User: The target is bacterial phosphoglycolate phosphatase: MNIIFDLDGTLIDSKPRLHQLFQHLVPESKLSFSEYWELKFAGHSNETIVSDRFGFNARAVTEFRRDWMALIESPSFLERDVNFTGMHEALDELKESARLYVCTARQFVNPVHVQLEALNLLGYFDEVMVTEQRNTKEFLIAQKVSNLTSHDWVVGDTGKDVQVGMALGVNTCAVLTGFMTADALSRYSPKIILESVIEFKL

The starting nanobody, numbered sequentially along its chain, is: QVQLQESGGGLVQAGGSLRLSCAASGSDTGGSIITWYRQAPGKQREWVATMFLSGSLRYASSVEGRFTLSRDNAKNTVYLQMNSLKPEDTAVYYCNLLDEFGDYWGQGTQVTVSS

Modelled complex:
């Protein structure tokens, strides 16, 4: 059995990192963590928030996006991510009966490996796949994971993850630890929606 | 290790000018986001001005037109030129540097504007 996990919002909590970078790039913002994430869960992009709420013109939005991409995977921001409580125990259990993989839409391979090592997560996974803005997740998973069957799983926190699993003909699990609500995720018809990877049992 | 040293604060009469300095060591100000904040006694920290990675400058509405950011690359120092100072500008001013490795703060410098 093969289980392919997304990274951000699935295996690690990236919500603090995104809020903190937003506050640095929008220094007039007084949005608390919960206020920022209420806007994100309502479907607003950072670009929409800065234009509509903070009056950024098109040039300022372009500069915001450039600075965001330059910093969001930097060491100073990646260290703001946290483990979900109980994740190591959950992965220990799953590894007894499955091969575990990561597939992530990050920009850079090496920062992902450094981060997984620092969080004591790297050793769980047979392969860590990074799209690098050059590949689809579907392509990488099909290339790197041998003997995919309809009994295998893709587990992620976004509708895109559900679409990846469906394209590969595998089972789809959506988790509520990331960037989308249960209502939004249900529109993608995942096989199951769970509160967390911690509840995922074979 | 990155260190920031603010200087240039002091006592000045209303309508006067001061130039604050944020001297950095261990990080290049040209590859960083530099932000000035201020905090008056009993109040929350307030954004003043930011120099972004692109070199774009943004100012709080309360200081726009009176305060100017600049950088001296040879000295690795960012300046906040404060003109037409008002008693409301009285605060401890803090420099923040954000680079790819960290988020760093200076110790602050006191600015006192007497009426």
């Amino acid at each position: 059995m093969n289980i392919i996990f997304d990274l951000d919002g699935t295996l690690i909590d990236s919500k603090p990192r995104l809020h903190q970078l937003f506050q640095h790039l929008v220094p007039e913002s007084k949005l608390s963590f919960s206020e920022y994430w209420e806007l994100k869960f309502a479907g607003h992009s950072n670009e929409t928030i800065v234009s509509d709420r903070f009056g950024f013109n098109a040039r300022a939005v372009t500069e915001f996006r450039r600075d965001w991409m330059a910093l969001i995977e930097s060491p100073s921001f990646l260290e703001r991510d946290v483990n979900f409580t109980g994740m190591h125990e959950a992965l220990d259990e799953l590894k007894e009966s499955a091969r575990l993989y990561v597939c992530t839409a990050r920009q850079f391979v090496n920062p992902v490996h450094v981060q997984l090592e620092a969080l004591n997560l790297l050793g769980y996974f047979d392969e860590v796949m990074v799209t690098e803005q050059r590949n689809t997740k579907e392509f990488l998973i099909a290339q790197k994971v041998s003997n995919l069957t309809s009994h295998d799983w893709v587990v992620g926190d976004t509708g895109k993850d559900v679409q990846v699993g469906m394209a590969l003909g595998v089972n789809t699990c959506a988790v509520l630890t990331g960037f989308m609500t249960a209502d939004a995720l249900s529109r993608y018809s995942p096989k199951i929606i769970l509160e967390s990877v911690i509840e995922f049992k074979l | 290790q990155v260190q920031l040293q603010e200087s240039g604060g002091g006592l000045v009469q209303a309508g006067g000018s001061l130039r604050l300095s944020c001297a950095a060591s261990g990080s290049d100000t040209g590859g960083s986001i530099i932000t000035w904040y201020r905090q008056a006694p009993g109040k929350q920290r307030e954004w003043v001005a930011t120099m972004f990675l692109s070199g774009s400058l943004r100012y709080a509405s309360s200081v726009e037109g009176r305060f100017t950011l600049s950088r001296d690359n040879a000295k690795n120092t960012v300046y906040l030129q404060m003109n037409s100072l008002k008693p409301e500008d009285t605060a401890v001013y803090y420099c923040n540097l954000l680079d790819e490795f960290g988020d760093y703060w200076g110790q602050g410098t006191q600015v006192t504007v007497s009426s």

Model: All structures and binding changes here are predictions, not measurements.

User: The first round is F101L in CDR3, where the phenylalanine rests on target P75. Does the variant retain, exceed or fall short of the starting design's binding?

Model: It is predicted to retain it. Leucine also rests on P75, and binder E100 picks up contact with target S74. An aromatic ring seems unnecessary here. The starting sequence remains the working design.

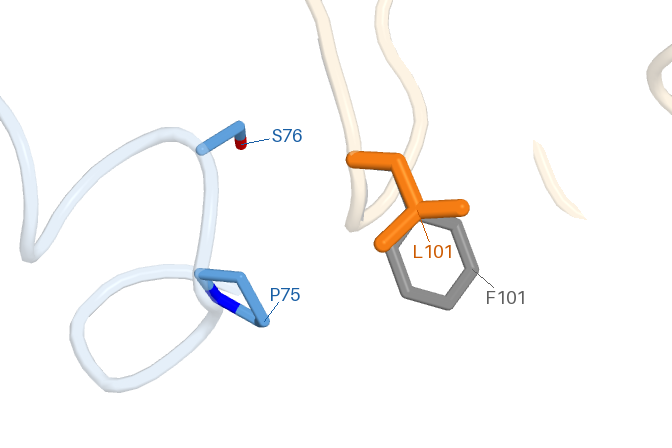
F101L beside target P75 and S76, with the old side chain gray, the new one orange and target residues blue. The close-ups each come from a single predicted structure, whose polar contacts are dashed; the description keeps to bonds found in a majority of the models.

User: I33 in CDR1 packs against target L71. If we introduce I33N, should we expect improvement?

Model: No, expect a large decline. The variant has no reliable modelled placement on the target, so its contacts are unknown. A polar amide probably cannot replace the hydrophobic packing against L71. I33 stays.

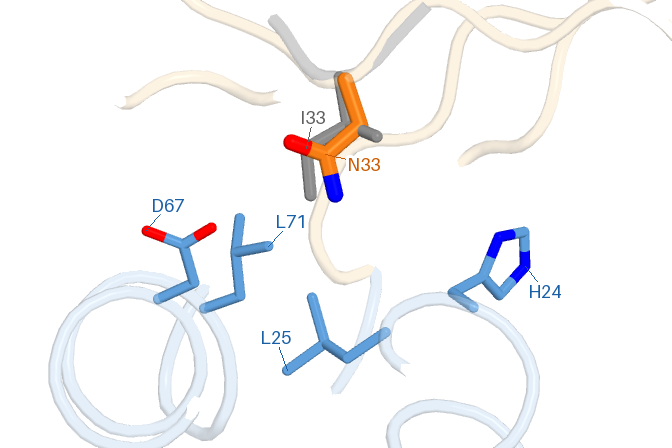
I33N laid onto the earlier design's pose, near target H24, L25, D67 and L71.

User: L53 in CDR2 lies against target D67 and L71. Does L53K improve, impair or maintain binding?

Model: It likely impairs it. Lysine only grazes target D67 and A70. Binder S54 gains a hydrogen bond to target E63, but CDR3 loses one to S76, along with its P75 contact. Leucine probably fills this spot better, and it stays.

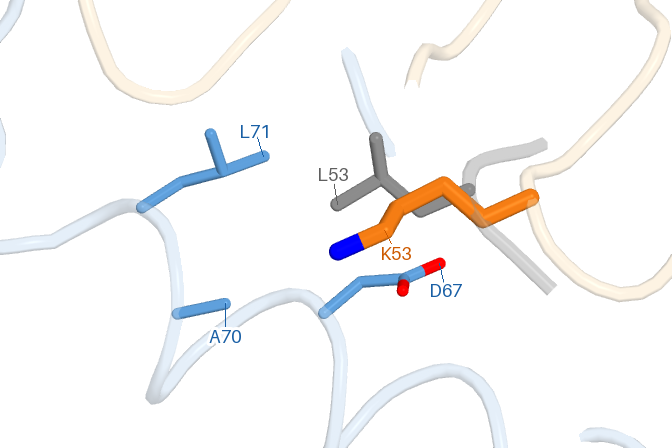
L53K near target D67, A70 and L71.

User: The next round pairs S32A with E100A. S32 in CDR1 has no lasting target contact, while E100 has backbone hydrogen bonds with target S76. Is this a better binder than the working design?

Model: Yes, it is predicted to be better. A32 still makes no consistent contact, A100 preserves the S76 bonds, and binder L53 adds a backbone hydrogen bond to target D67. The glutamate side chain seems dispensable, but neither mutation can be credited alone. Both enter the working design.

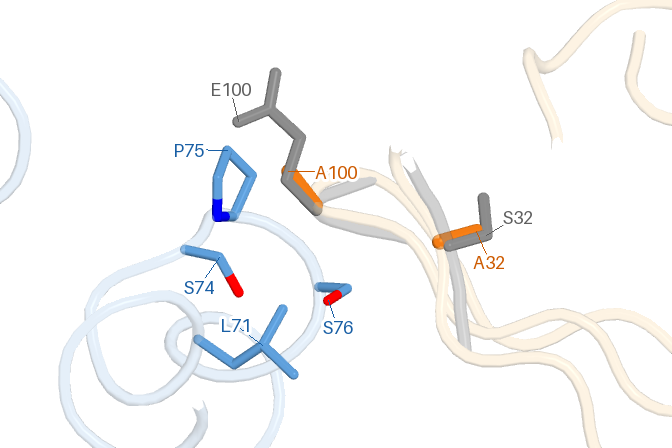
E100A, made together with S32A, with target L71, S74, P75 and S76.

User: L53 now has that bond as well as its packing on D67 and L71. Is the L53N variant stronger or weaker?

Model: Much weaker, by prediction. Asparagine hydrogen-bonds to D67 but gives up leucine's packing. Binder I33 also loses L71, and CDR3 loses backbone bonds to S76. New contacts from binder S54 to E63 and L98 to L71 apparently cannot compensate, so the mutation is dropped.

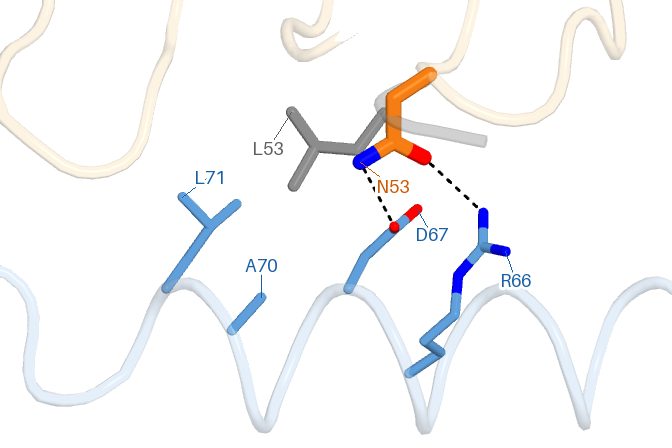
L53N among target R66, D67, A70 and L71.

User: With L53R replacing the same leucine against D67 and L71, is binding retained, exceeded or reduced?

Model: The computed binding falls short. Arginine forms a salt bridge with D67 and binder S54 bonds to E63, yet I33 again loses L71 and the bonding to S76 thins. All three polar replacements suggest that nonpolar bulk here is worth more than pairing with the nearby acid. L53 stays.

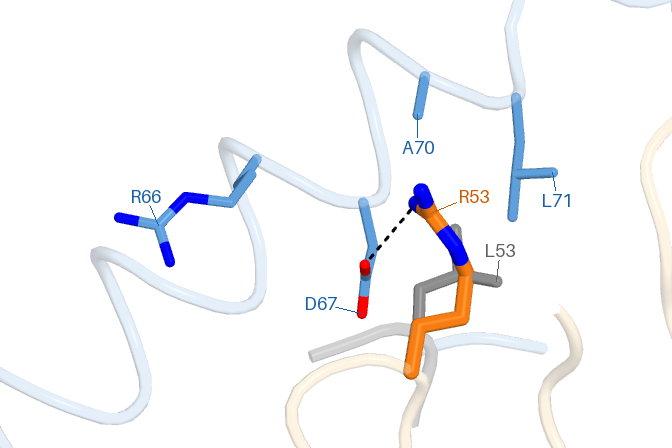
L53R with target R66, D67, A70 and L71.

User: S56 in CDR2 hydrogen-bonds to target E63, and A100 bonds to S76 through the backbone. Should we expect S56I with A100V to help?

Model: No, expect a decline. I56 packs on E63 without the hydrogen bond, while V100 touches target S74 and keeps the backbone-to-backbone bond with S76. Binder L53 loses L71, and F101 loses P75. The two branched side chains may shift the loops, but this round cannot separate their effects. Neither is kept.

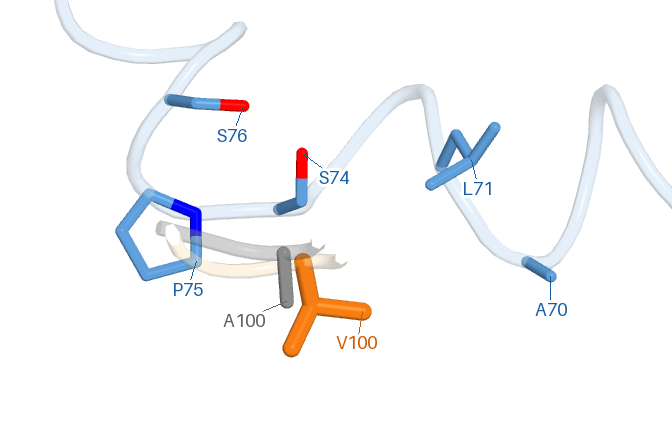
A100V, from the pair with S56I, near target A70, L71, S74, P75 and S76.

User: F52 in CDR2 packs against target L25. What is your estimate for F52Y?

Model: It likely improves binding. Tyrosine keeps the packing and adds a hydrogen bond to L25's backbone, presumably through its hydroxyl, which may explain the gain. Binder framework residue Y37 now touches target P27, although binder D103 loses its salt bridge with target R80. Y52 joins the working design.

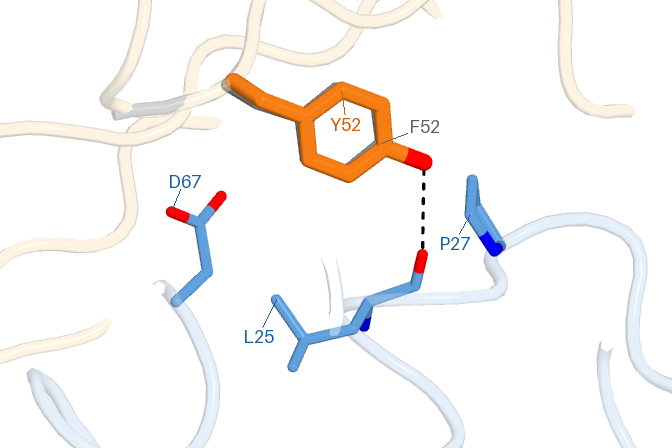
F52Y beside target L25, P27 and D67.

User: S56F replaces the serine that hydrogen-bonds to E63. Does that make a better binder?

Model: Yes, the prediction favors it. The ring lies against target R59, A60 and E63 on a helix, while binder S54 takes over hydrogen bonding to E63. Binder Y52 gains contact with D67, though L53 loses L71. A broad ring probably covers this surface better than a small serine. S56F is carried forward.

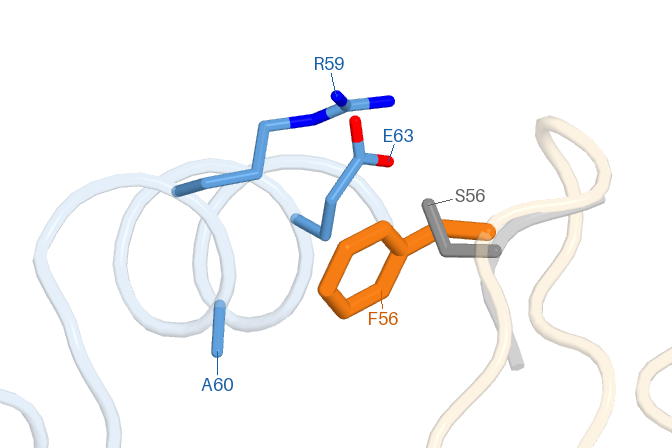
S56F alongside target R59, A60 and E63.

User: A100 makes a backbone-to-backbone hydrogen bond with target S76. Does A100Y give a stronger binder or a weaker one?

Model: Neither; it is modelled as about equivalent. Tyrosine packs on target S74 and P75, but the S76 bond disappears. The gain and loss may cancel. A100 stays.

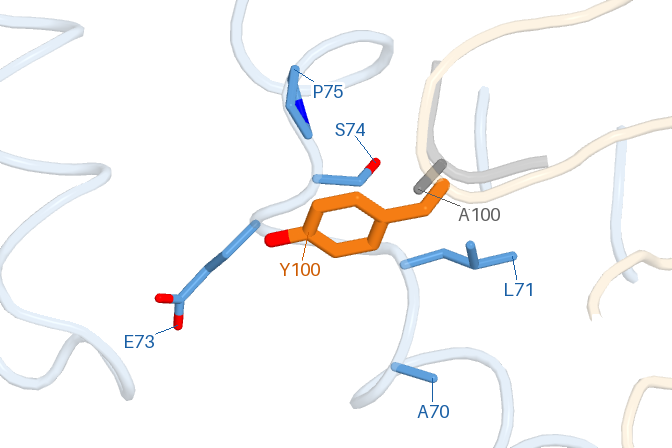
A100Y near target A70, L71, E73, S74 and P75.

User: How does A100V alone, at that alanine bonded to S76, compare with the working design?

Model: It is predicted to match it. Valine touches S74, keeps the S76 bond and adds another through the backbone, without evident benefit. This points to S56I as the likelier cause of the earlier pair's decline, although the surrounding design has since changed. We keep alanine.

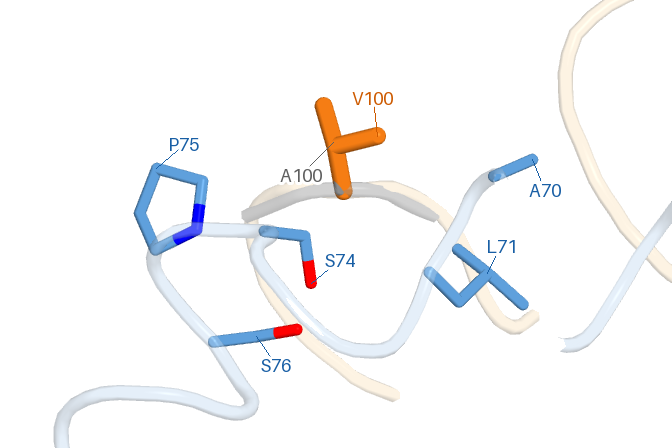
A100V with target A70, L71, S74, P75 and S76.

User: S54 in CDR2 hydrogen-bonds to target E63. Should S54R improve the binder?

Model: No, expect no meaningful change. Arginine gives up that bond and packs against target R66, bringing two positive charges close, while binder L53 regains L71. The added packing may offset those costs. S54 stays.

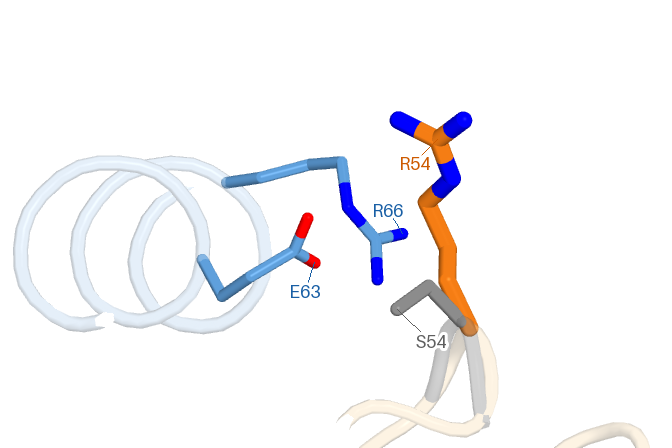
S54R near target E63 and R66.

User: L98 in CDR3 packs against target H24, L71 and F77. Does L98I improve, impair or maintain binding?

Model: It likely maintains it. Isoleucine keeps H24 and F77 but not L71, and binder D103 loses its packing on H24. A similarly sized hydrophobic residue seems sufficient. The working design keeps L98.

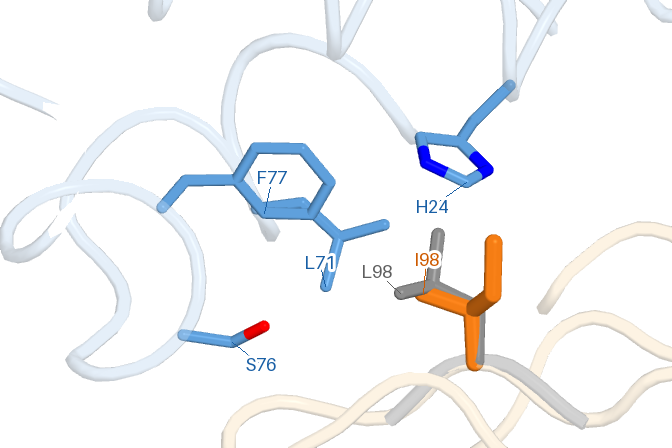
L98I among target H24, L71, S76 and F77.

User: D103 in CDR3 both hydrogen-bonds to and packs on target H24. Is the D103T version a better binder?

Model: No, they are predicted to be on par. Threonine keeps only the packing, and binder A100 gains a backbone hydrogen bond to S76. Neither aspartate's charge nor its hydrogen bond appears essential. D103 stays.

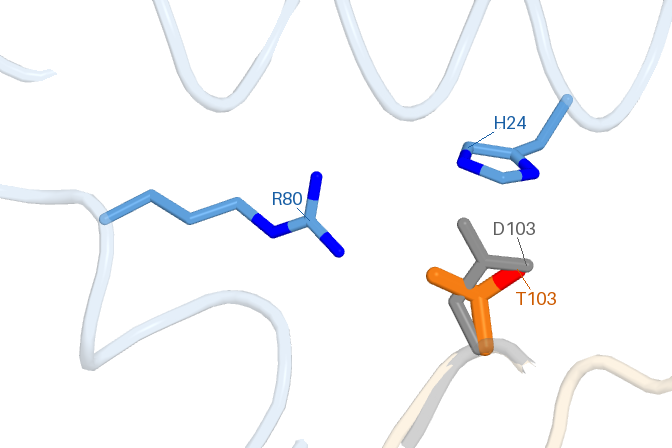
D103T near target H24 and R80.

User: T35 in CDR1 rests on target P27, and D103 still bonds to and packs on H24. Is T35K with D103Q stronger or weaker?

Model: Neither; predicted binding is about the same. K35 keeps P27 and hydrogen-bonds to H24's backbone, while Q103 preserves both of aspartate's H24 contacts. Binder A100 gains a bond to S76, but Y52 loses its packing on L25, possibly cancelling the gains. The pair is not adopted.

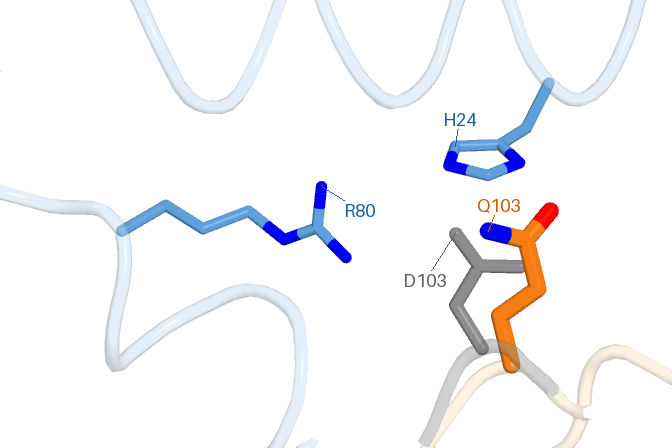
D103Q, made together with T35K, near target H24 and R80.

User: Which design is best overall?

Model: The one carrying S32A, F52Y, S56F and E100A. It is predicted to bind far better than the start, with a confidently modelled interface.

Its sequence is: QVQLQESGGGLVQAGGSLRLSCAASGSDTGGAIITWYRQAPGKQREWVATMYLSGFLRYASSVEGRFTLSRDNAKNTVYLQMNSLKPEDTAVYYCNLLDAFGDYWGQGTQVTVSS

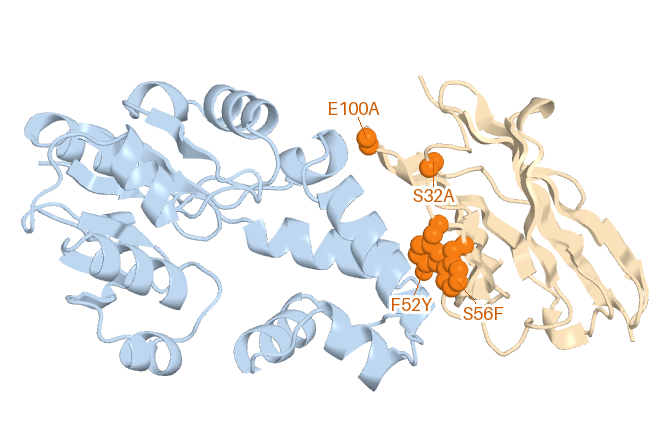
The final complex, with the target pale blue, the binder pale orange and side chains that differ from the start as orange spheres.

User: What does this target want from a binder?

Model: The predictions favor hydrophobic side chains at binder positions 33 and 53, against the target helix bearing D67 and L71. They favor tyrosine at 52, for packing and a backbone hydrogen bond at target L25, and phenylalanine at 56, across target R59, A60 and E63. Leucine or isoleucine at 98 covers target H24 and F77.

Binder T35, Y37 and W47 meet target P27, and binder R58 forms a salt bridge with target E28 and packs on the target's own F56. Of these, only T35 is varied, so their importance is uncertain.

Binder positions 54, 100, 101 and 103 look more tolerant. Alanine suffices at 100, where the bond to target S76 comes from the backbone. The main things the predictions argue against are asparagine at 33 and polar or positively charged residues at 53, even when they offer a hydrogen bond or salt bridge to D67.